# An antibody Fv at the surface of UPF0235 protein A3G50_00750

## The starting interface

The starting design was an antibody Fv that sat across helix, strand and loop residues of UPF0235 protein A3G50_00750, from the Parcubacteria group. All structures and outcomes reported here were predicted rather than measured, and real binding may differ. Residues are numbered sequentially along each chain, not by an antibody scheme.

Starting design: VH: EVQLQQSGPVLVKPGASVKISCKASGYTSTGGPYHWVRQSNGKSLEWIGRIIAGLGDASYKHNFKDKASLTVDKSSSTAYMELHSLTSEDSAVYYCARDMLQYWGQGTTLTVSS VL: QAVVTQESALTTSPGETVTLTCRSSTGAVKSSNHVNWVQEKPDHLFTGLIAGTSNRRPGVPARFSGSLIGDKAALTITGAQTEDEAIYFCALFYKDIWVFGGGTKLTVL

Target sequence: MKIFVKAKPNAKEEKVQKIDDNHYLVAVKEPPAQGKANRAIIEALATYFGMSSLRINIISGHISRNKIIVLLRKMSRRDKIS

Modelled complex:
Amino acid sequence: MKIFVKAKPNAKEEKVQKIDDNHYLVAVKEPPAQGKANRAIIEALATYFGMSSLRINIISGHISRNKIIVLLRKMSRRDKIS
Amino acid sequence: EVQLQQSGPVLVKPGASVKISCKASGYTSTGGPYHWVRQSNGKSLEWIGRIIAGLGDASYKHNFKDKASLTVDKSSSTAYMELHSLTSEDSAVYYCARDMLQYWGQGTTLTVSS
Amino acid sequence: QAVVTQESALTTSPGETVTLTCRSSTGAVKSSNHVNWVQEKPDHLFTGLIAGTSNRRPGVPARFSGSLIGDKAALTITGAQTEDEAIYFCALFYKDIWVFGGGTKLTVL
């Protein structure tokens, strides 16, 4: 599942805000330097979705505020939609 | 603001299955996670699991993986929890919650009685 | 396996500062546990207060604050009011599951 994230590094508080079906605003306290903000964005999304951060990948926009992020599916019989 | 409307109270016999609904309304009613929690004896809270709308991915606390089945209908913005093989120990108030457990439904009372 | 422990009950008075704590059986509570605080009022009314350790939900009074103190998570009510009489639950995130504490009954006399 692809989502489009607008990043806000150096924020006063960490926040994940859903804008629409696939657009999110993610604020993190960490600075944009040395990948700190990117790691914090992945962890904030992991908590928001209730999933392992290993299933969340930035595929575009590593140095941009506009990121494309993929959430990887964990397959099981109980994951099927009725 | 998010509003969560749950289905009404249910009285069933042991061994039955029930399906509880949670309809989301407001700005972000499609996509994102729905959490399910139960409160037994008016005190303790147990997290049951969550389903990610838009991904269809469900995850359960281990002791509920054979008790609960989570689904979502994207077109109606409604999450469902089906509870199987009910016993009197499953009698509780069941809640849905969203946005990291910050917005809660009104609860659905389940009574399992012989 | 994780157990989350809270005070069973606390009593305070209007205008007093009171701190509720939340302890993890697995060790020190960290930011990675994304501590949530939820209030239960009569008739099963649940309202989120704090997410991610310290992030107050919009509309929650400023007297509520969340933090990590030593090895525990804390909810502090600065200037408690009679309407704050409620049960307060913390929840900790452990990778992919949430675990609730037993709840603290706060009495405001």

The heavy chain covered a largely hydrophobic patch. Heavy Pro33 lay against target Tyr48 and Phe49, heavy Met100 against Tyr48, heavy Ile52 against Phe49 and Met51, and heavy Leu55 against Met1, Leu71 and Arg73. Heavy Arg50 hydrogen-bonded to the backbone of target Phe49 and Gly50, close to the like charge of target Arg55, which formed a salt bridge with heavy Asp57. Target Lys18 met heavy Tyr27 and the backbone of heavy Thr30.

Light His34 hydrogen-bonded to target Thr47, light Phe93 rested on target Thr47 and Gly50, and light Asn55 bonded to the backbone of target Glu14.

## Heavy CDR-H2 and the surrounding loops

The first trial combined heavy p.Gly31Gln and p.Ile52Leu, and predicted affinity was lower than for the starting design. Heavy Gly31 had only grazed target Lys18, whereas glutamine reached target Met1 and bonded to the backbone of Asp21. Leucine kept the isoleucine's contacts with target Phe49 and Met51. With further contacts gained elsewhere, the interface offered no clear explanation for the decline.

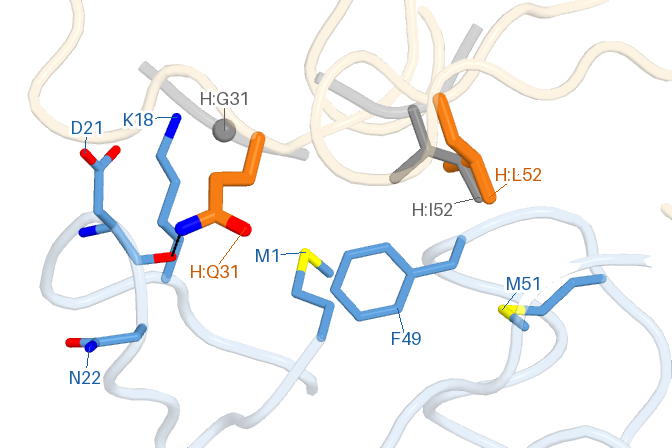
Heavy p.Gly31Gln and p.Ile52Leu near target Met1, Lys18, Asp21, Phe49 and Met51, with old side chains in gray, new ones in orange and target residues in blue. These views use one predicted model apiece and draw its polar contacts as dashes; the description keeps to bonds found in a majority of the models.

With heavy p.Asp57Ser and light p.Lys95Tyr, the modelled interface deteriorated sharply. Heavy Asp57 had paired with target Arg55, while light Lys95 had no consistent partner. The variant could not be placed reliably. Serine cannot form the salt bridge, which is a plausible cause, although the light-chain substitution may have contributed.

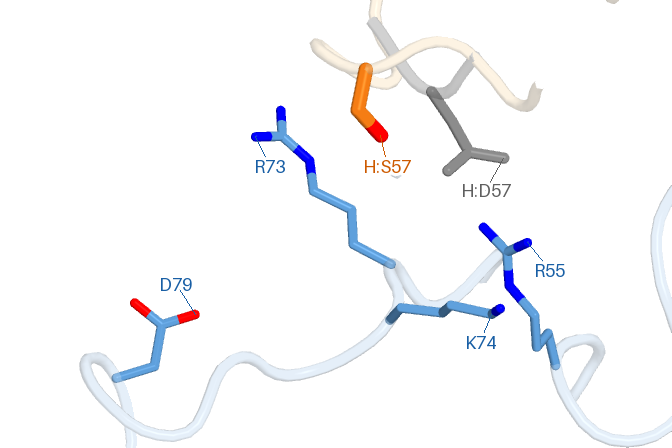
Heavy p.Asp57Ser beside target Arg55, Arg73, Lys74 and Asp79.

Heavy p.Arg50Phe with p.Gly54Met greatly underperformed in silico, and no dependable binding geometry emerged. Phenylalanine cannot donate the hydrogen bonds that arginine had made to the target backbone at Phe49 and Gly50. Methionine, meanwhile, added bulk where glycine had just brushed target Met1. Either cost might have outweighed any relief of repulsion from target Arg55.

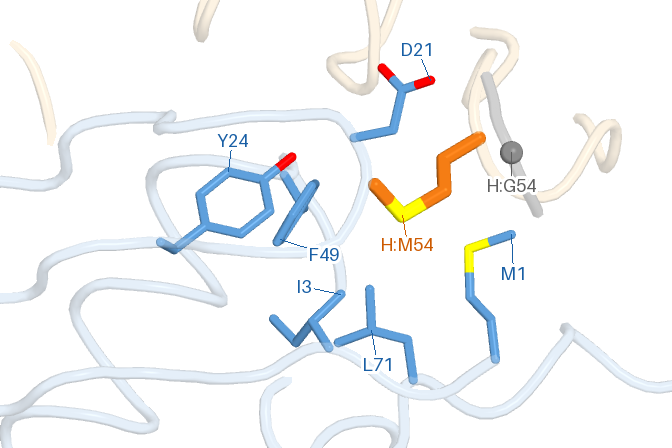
Heavy p.Gly54Met among target Met1, Ile3, Tyr24, Phe49 and Leu71.

Heavy p.Gly32Ser and p.Asp99Asn were together predicted to destabilize the complex. Both original residues had made only glancing contact, heavy Gly32 with target Lys18, Tyr24 and Phe49, and heavy Asp99 with target Tyr48. The variant's placement was uncertain, and the added side chain could not be separated from the lost charge as a cause.

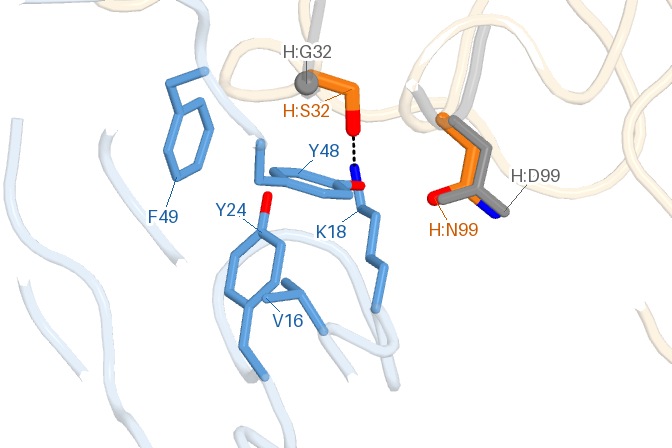
Heavy p.Gly32Ser and p.Asp99Asn with target Lys18, Tyr24, Tyr48 and Phe49.

For heavy p.Ile52Asp with p.Asp99Gly, predicted affinity was much lower. The model settled on no trustworthy arrangement, but a carboxylate is a poor match for target Phe49 and Met51, the nonpolar side chains that isoleucine had covered. Glycine also removed a charge near target Tyr48 and may have loosened CDR-H3.

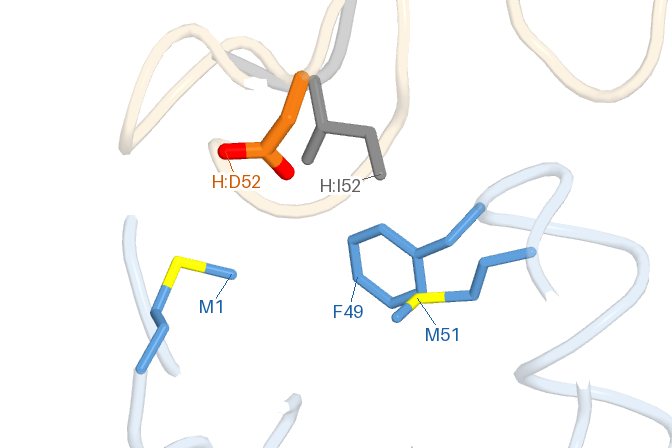
Heavy p.Ile52Asp, laid onto the earlier design's pose, with target Met1, Phe49 and Met51.

## The light-chain loops and the helix edge

Heavy p.Gly54Ser with light p.Asn55Leu underperformed by a wide margin in silico, leaving the Fv's position unresolved. Leucine lacks the amide through which light Asn55 had bonded to the backbone of target Glu14. Serine may also have disturbed a CDR-H2 turn near target Met1, since glycine permits backbone angles that other residues resist.

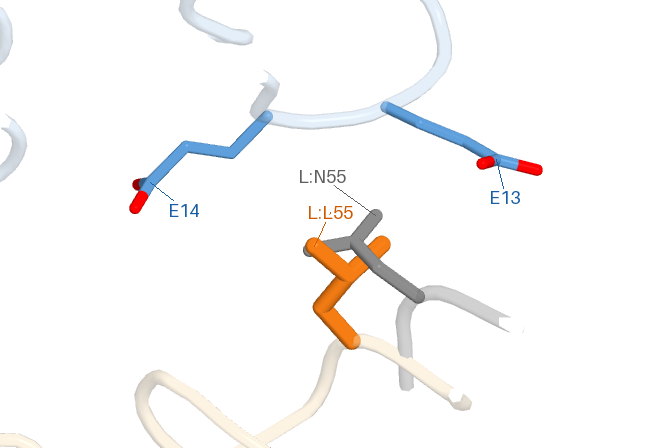
Light p.Asn55Leu beside target Glu13 and Glu14.

Light p.Ser32Lys outperformed the starting design in silico, and this variant became the parent sequence. Neither serine nor lysine made a persistent target contact from this CDR-L1 position, so the contacts did not explain the gain.

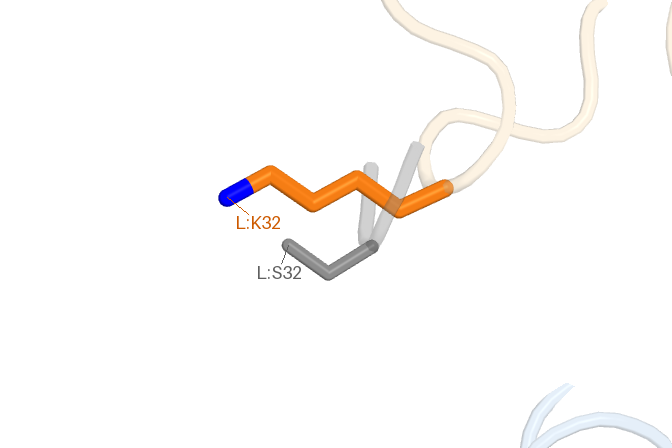
Light p.Ser32Lys, with no target residue close enough to be drawn.

When heavy p.Met100Leu and light p.Asp96Arg were added, the modelled interface improved, and both were carried forward. Methionine had touched target Thr47 and Tyr48, and leucine retained the Tyr48 contact. Light Asp96 had lacked a regular partner, whereas the longer arginine lay along target Gly50, Met51 and Ser52. Coverage of this loop just beyond the helix may have helped, but neither substitution was tested alone.

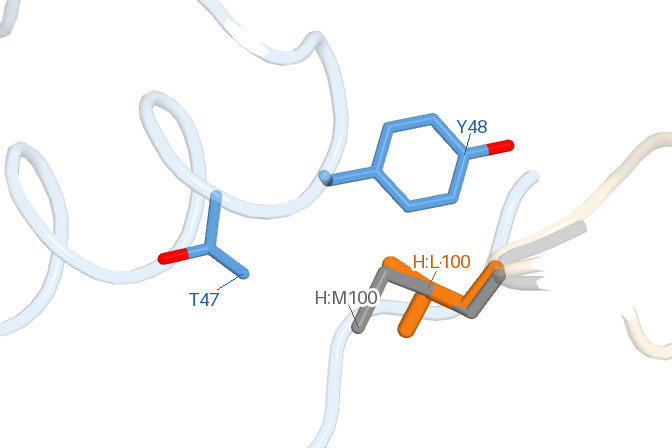
Heavy p.Met100Leu beside target Thr47 and Tyr48.

## The aromatic patch and its basic flanks

Heavy p.Gly32Gln with p.Asp57Gln gave far lower predicted affinity than the parent sequence. Heavy Gln32 reached target Tyr48 and hydrogen-bonded to it, but heavy Pro33 lost its contact with that ring. Heavy Gln57 gave up the salt bridge to target Arg55 for contacts with Arg73 and Lys74, including a bond to the Lys74 backbone. The new interactions apparently did not compensate for those displaced.

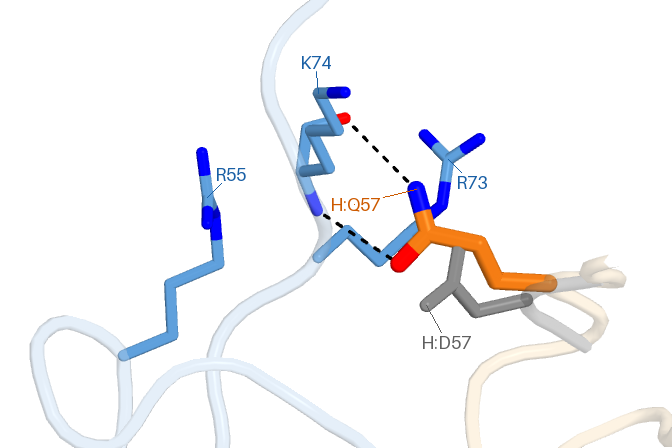
Heavy p.Asp57Gln with target Arg55, Arg73 and Lys74.

On its own, heavy p.Gly32Asp was predicted to destabilize the complex severely. Aspartate only skimmed target Lys18 and Tyr48, and heavy Asp99 lost the hydrogen bond to Tyr48 that it made in the parent sequence. Taken with the serine and glutamine variants, this suggested that a side chain at heavy position 32 disturbed its neighbours.

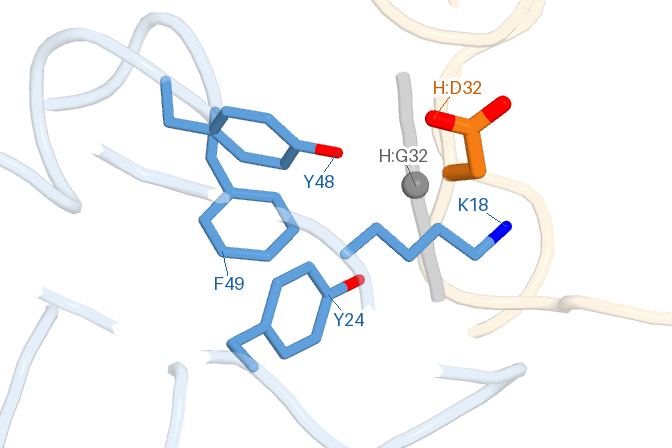
Heavy p.Gly32Asp among target Lys18, Tyr24, Tyr48 and Phe49.

Heavy p.Leu100Pro caused the modelled interface to deteriorate greatly. Leucine had rested against target Tyr48, which proline scarcely reached, although heavy Thr30 gained a contact with target Asp21. Methionine and leucine both offer a nonpolar reach that proline lacks, and its ring may also have constrained CDR-H3.

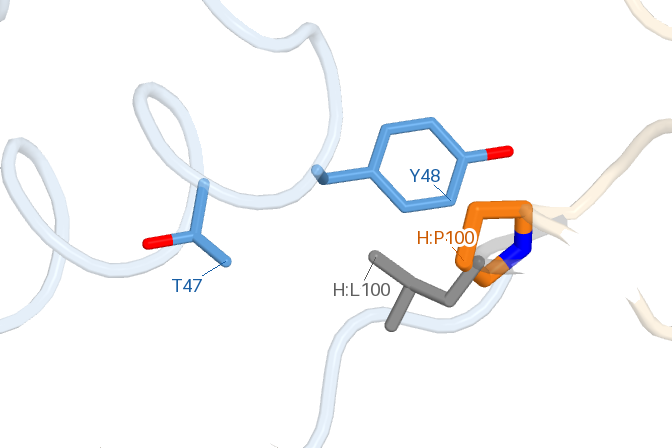
Heavy p.Leu100Pro beside target Thr47 and Tyr48.

The pairing of heavy p.Ile52Leu and p.Leu55Glu strongly underperformed in silico. Heavy position 52 still met target Phe49, but glutamate at position 55 kept only target Arg73, losing Met1 and Leu71. Placing a charge at this hydrophobic site was a likely cost, though p.Ile52Leu had also featured in an earlier decline.

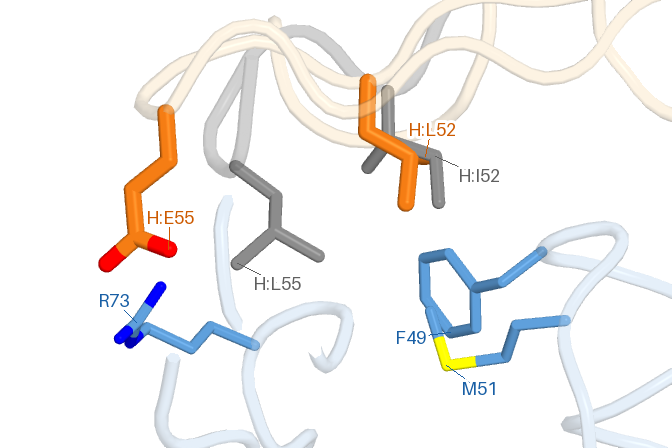
Heavy p.Leu55Glu and p.Ile52Leu, with the old binder laid onto the new pose, near target Phe49, Met51 and Arg73.

With heavy p.Pro33Val and p.Gln102Asp, predicted affinity was higher, and both entered the parent sequence. Valine kept proline's contact with target Phe49 but not Tyr48, while heavy position 102 had no stable target contact before or after. Target Lys18 gained a salt bridge to heavy Asp99 and a hydrogen bond to the backbone of heavy Thr28, despite coming near the positive heavy Arg98. Closer engagement of the lysine may explain the gain, which could not be assigned to either substitution.

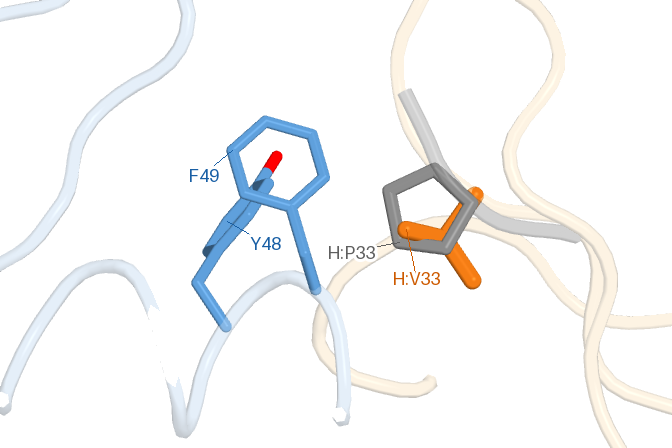
Heavy p.Pro33Val beside target Tyr48 and Phe49.

Heavy p.Asp99Asn, now tried alone, was predicted to destabilize the complex strongly. Asparagine stayed against target Tyr48 and hydrogen-bonded to it, but the salt bridge to target Lys18 disappeared. Because aspartate and asparagine are nearly identical in size, the result pointed to the charge, consistent with the earlier paired trials at this position.

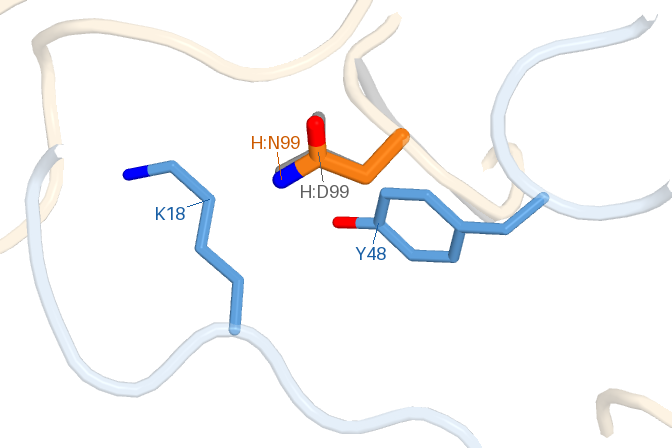
Heavy p.Asp99Asn with target Lys18 and Tyr48.

## Heavy CDR-H1 and the polar rim

Heavy p.Gly54Ala with light p.His34Phe underperformed the parent sequence in silico. Alanine made fuller contact with target Met1, while phenylalanine stayed on target Thr47 without histidine's hydrogen bond. CDR-H1 also changed partners: heavy Thr30 bonded to target Asp21 instead of Lys18, which passed to the backbone of heavy Gly31. The missing Thr47 bond or the loss of glycine's flexibility could each have contributed.

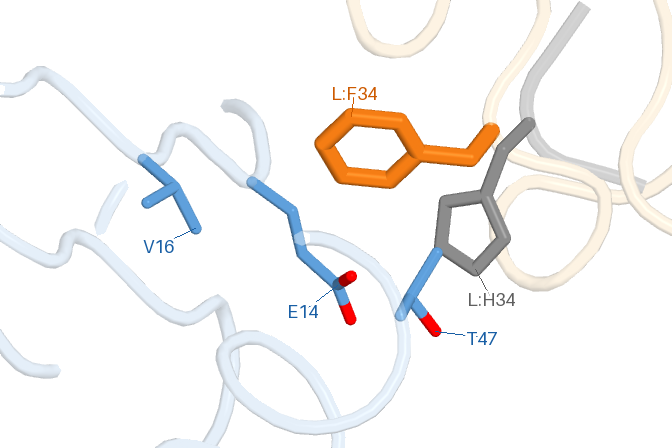
Light p.His34Phe near target Glu14, Val16 and Thr47.

After heavy p.Thr30Ala and p.Asp57Gly, predicted affinity was lower. Alanine remained against target Asp21, and its backbone bond moved there from Lys18, while heavy Thr28 and Ser29 gained contacts nearby. Glycine lost both the salt bridge to target Arg55 and the contact with Lys74. That loss was a plausible cause, as every variant lacking heavy Asp57 had declined.

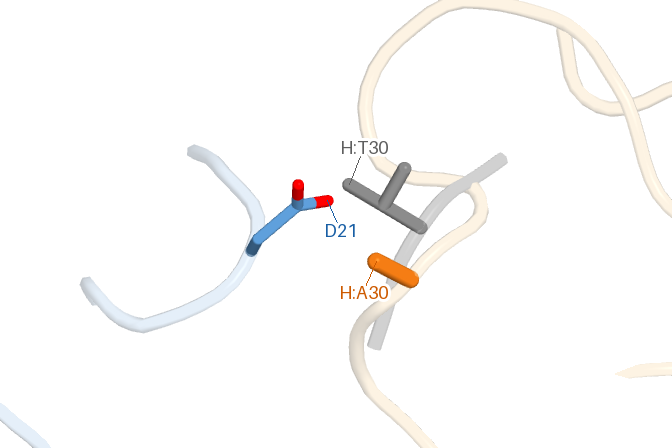
Heavy p.Thr30Ala beside target Asp21.

With heavy p.Val33Phe and light p.Ser54Asp, the modelled interface deteriorated severely and the Fv shifted on the target. Phenylalanine touched target Tyr48 as well as Phe49, and light Asp54 exchanged serine's hydrogen bond to target Glu13 for a salt bridge with Lys15. Heavy Thr28 and Thr30 lost their backbone bonds to target Lys18, and heavy Arg50 switched from the backbone of target Phe49 to that of Tyr48. Either the bulky ring or the new charge pair may have driven the displacement.

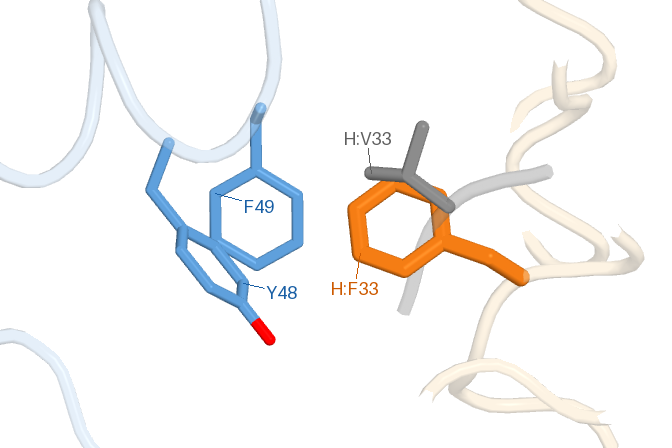
Heavy p.Val33Phe beside target Tyr48 and Phe49.

## The interface as a whole

The best design carried heavy p.Pro33Val, p.Met100Leu and p.Gln102Asp with light p.Ser32Lys and p.Asp96Arg. It far outperformed the starting design in silico, and its interface was predicted with confidence.

Final design: VH: EVQLQQSGPVLVKPGASVKISCKASGYTSTGGVYHWVRQSNGKSLEWIGRIIAGLGDASYKHNFKDKASLTVDKSSSTAYMELHSLTSEDSAVYYCARDLLDYWGQGTTLTVSS VL: QAVVTQESALTTSPGETVTLTCRSSTGAVKSKNHVNWVQEKPDHLFTGLIAGTSNRRPGVPARFSGSLIGDKAALTITGAQTEDEAIYFCALFYKRIWVFGGGTKLTVL

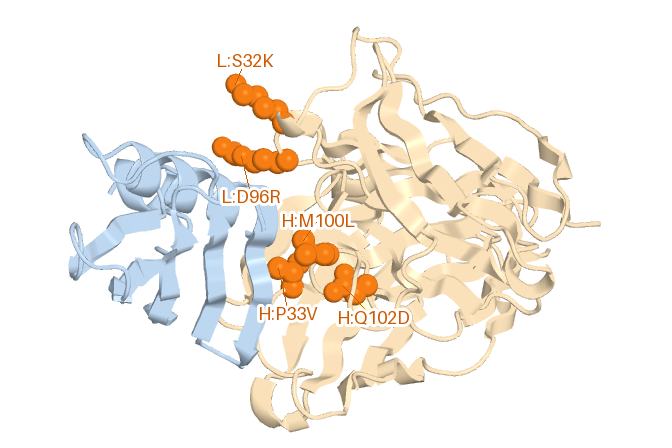
The whole final complex, with the target in pale blue, the binder in pale orange and side chains that differ from the start as orange spheres.

The predictions favored moderately sized aliphatic side chains over the target's hydrophobic patch: heavy Val33 and Ile52 on target Phe49, heavy Leu100 on Tyr48, and heavy Leu55 on Met1. On the flanks they favored acidic partners for basic residues, with heavy Asp99 facing target Lys18 and heavy Asp57 facing target Arg55. The preferred interface also kept hydrogen bonds from heavy Arg50 to the backbone of target Phe49 and Gly50, from the CDR-H1 backbone to target Lys18 and Asp21, and from light His34 and Ser54 to target Thr47 and Glu13, respectively. Light Arg96 extended coverage to target Gly50 and Ser52, while light Lys32 was favored for no evident structural reason.

Single substitutions gave the clearest predicted warnings, against neutralizing heavy Asp99, putting proline at heavy position 100, or replacing heavy Gly32 with aspartate. Paired trials argued more tentatively for keeping glycine at heavy positions 32 and 54, preserving the polar groups of heavy Arg50 and Asp57 and light His34 and Asn55, and avoiding acids at heavy positions 52 and 55 or an aromatic ring at 33. Added contacts alone did not ensure higher predicted affinity, particularly when an existing salt bridge was given up.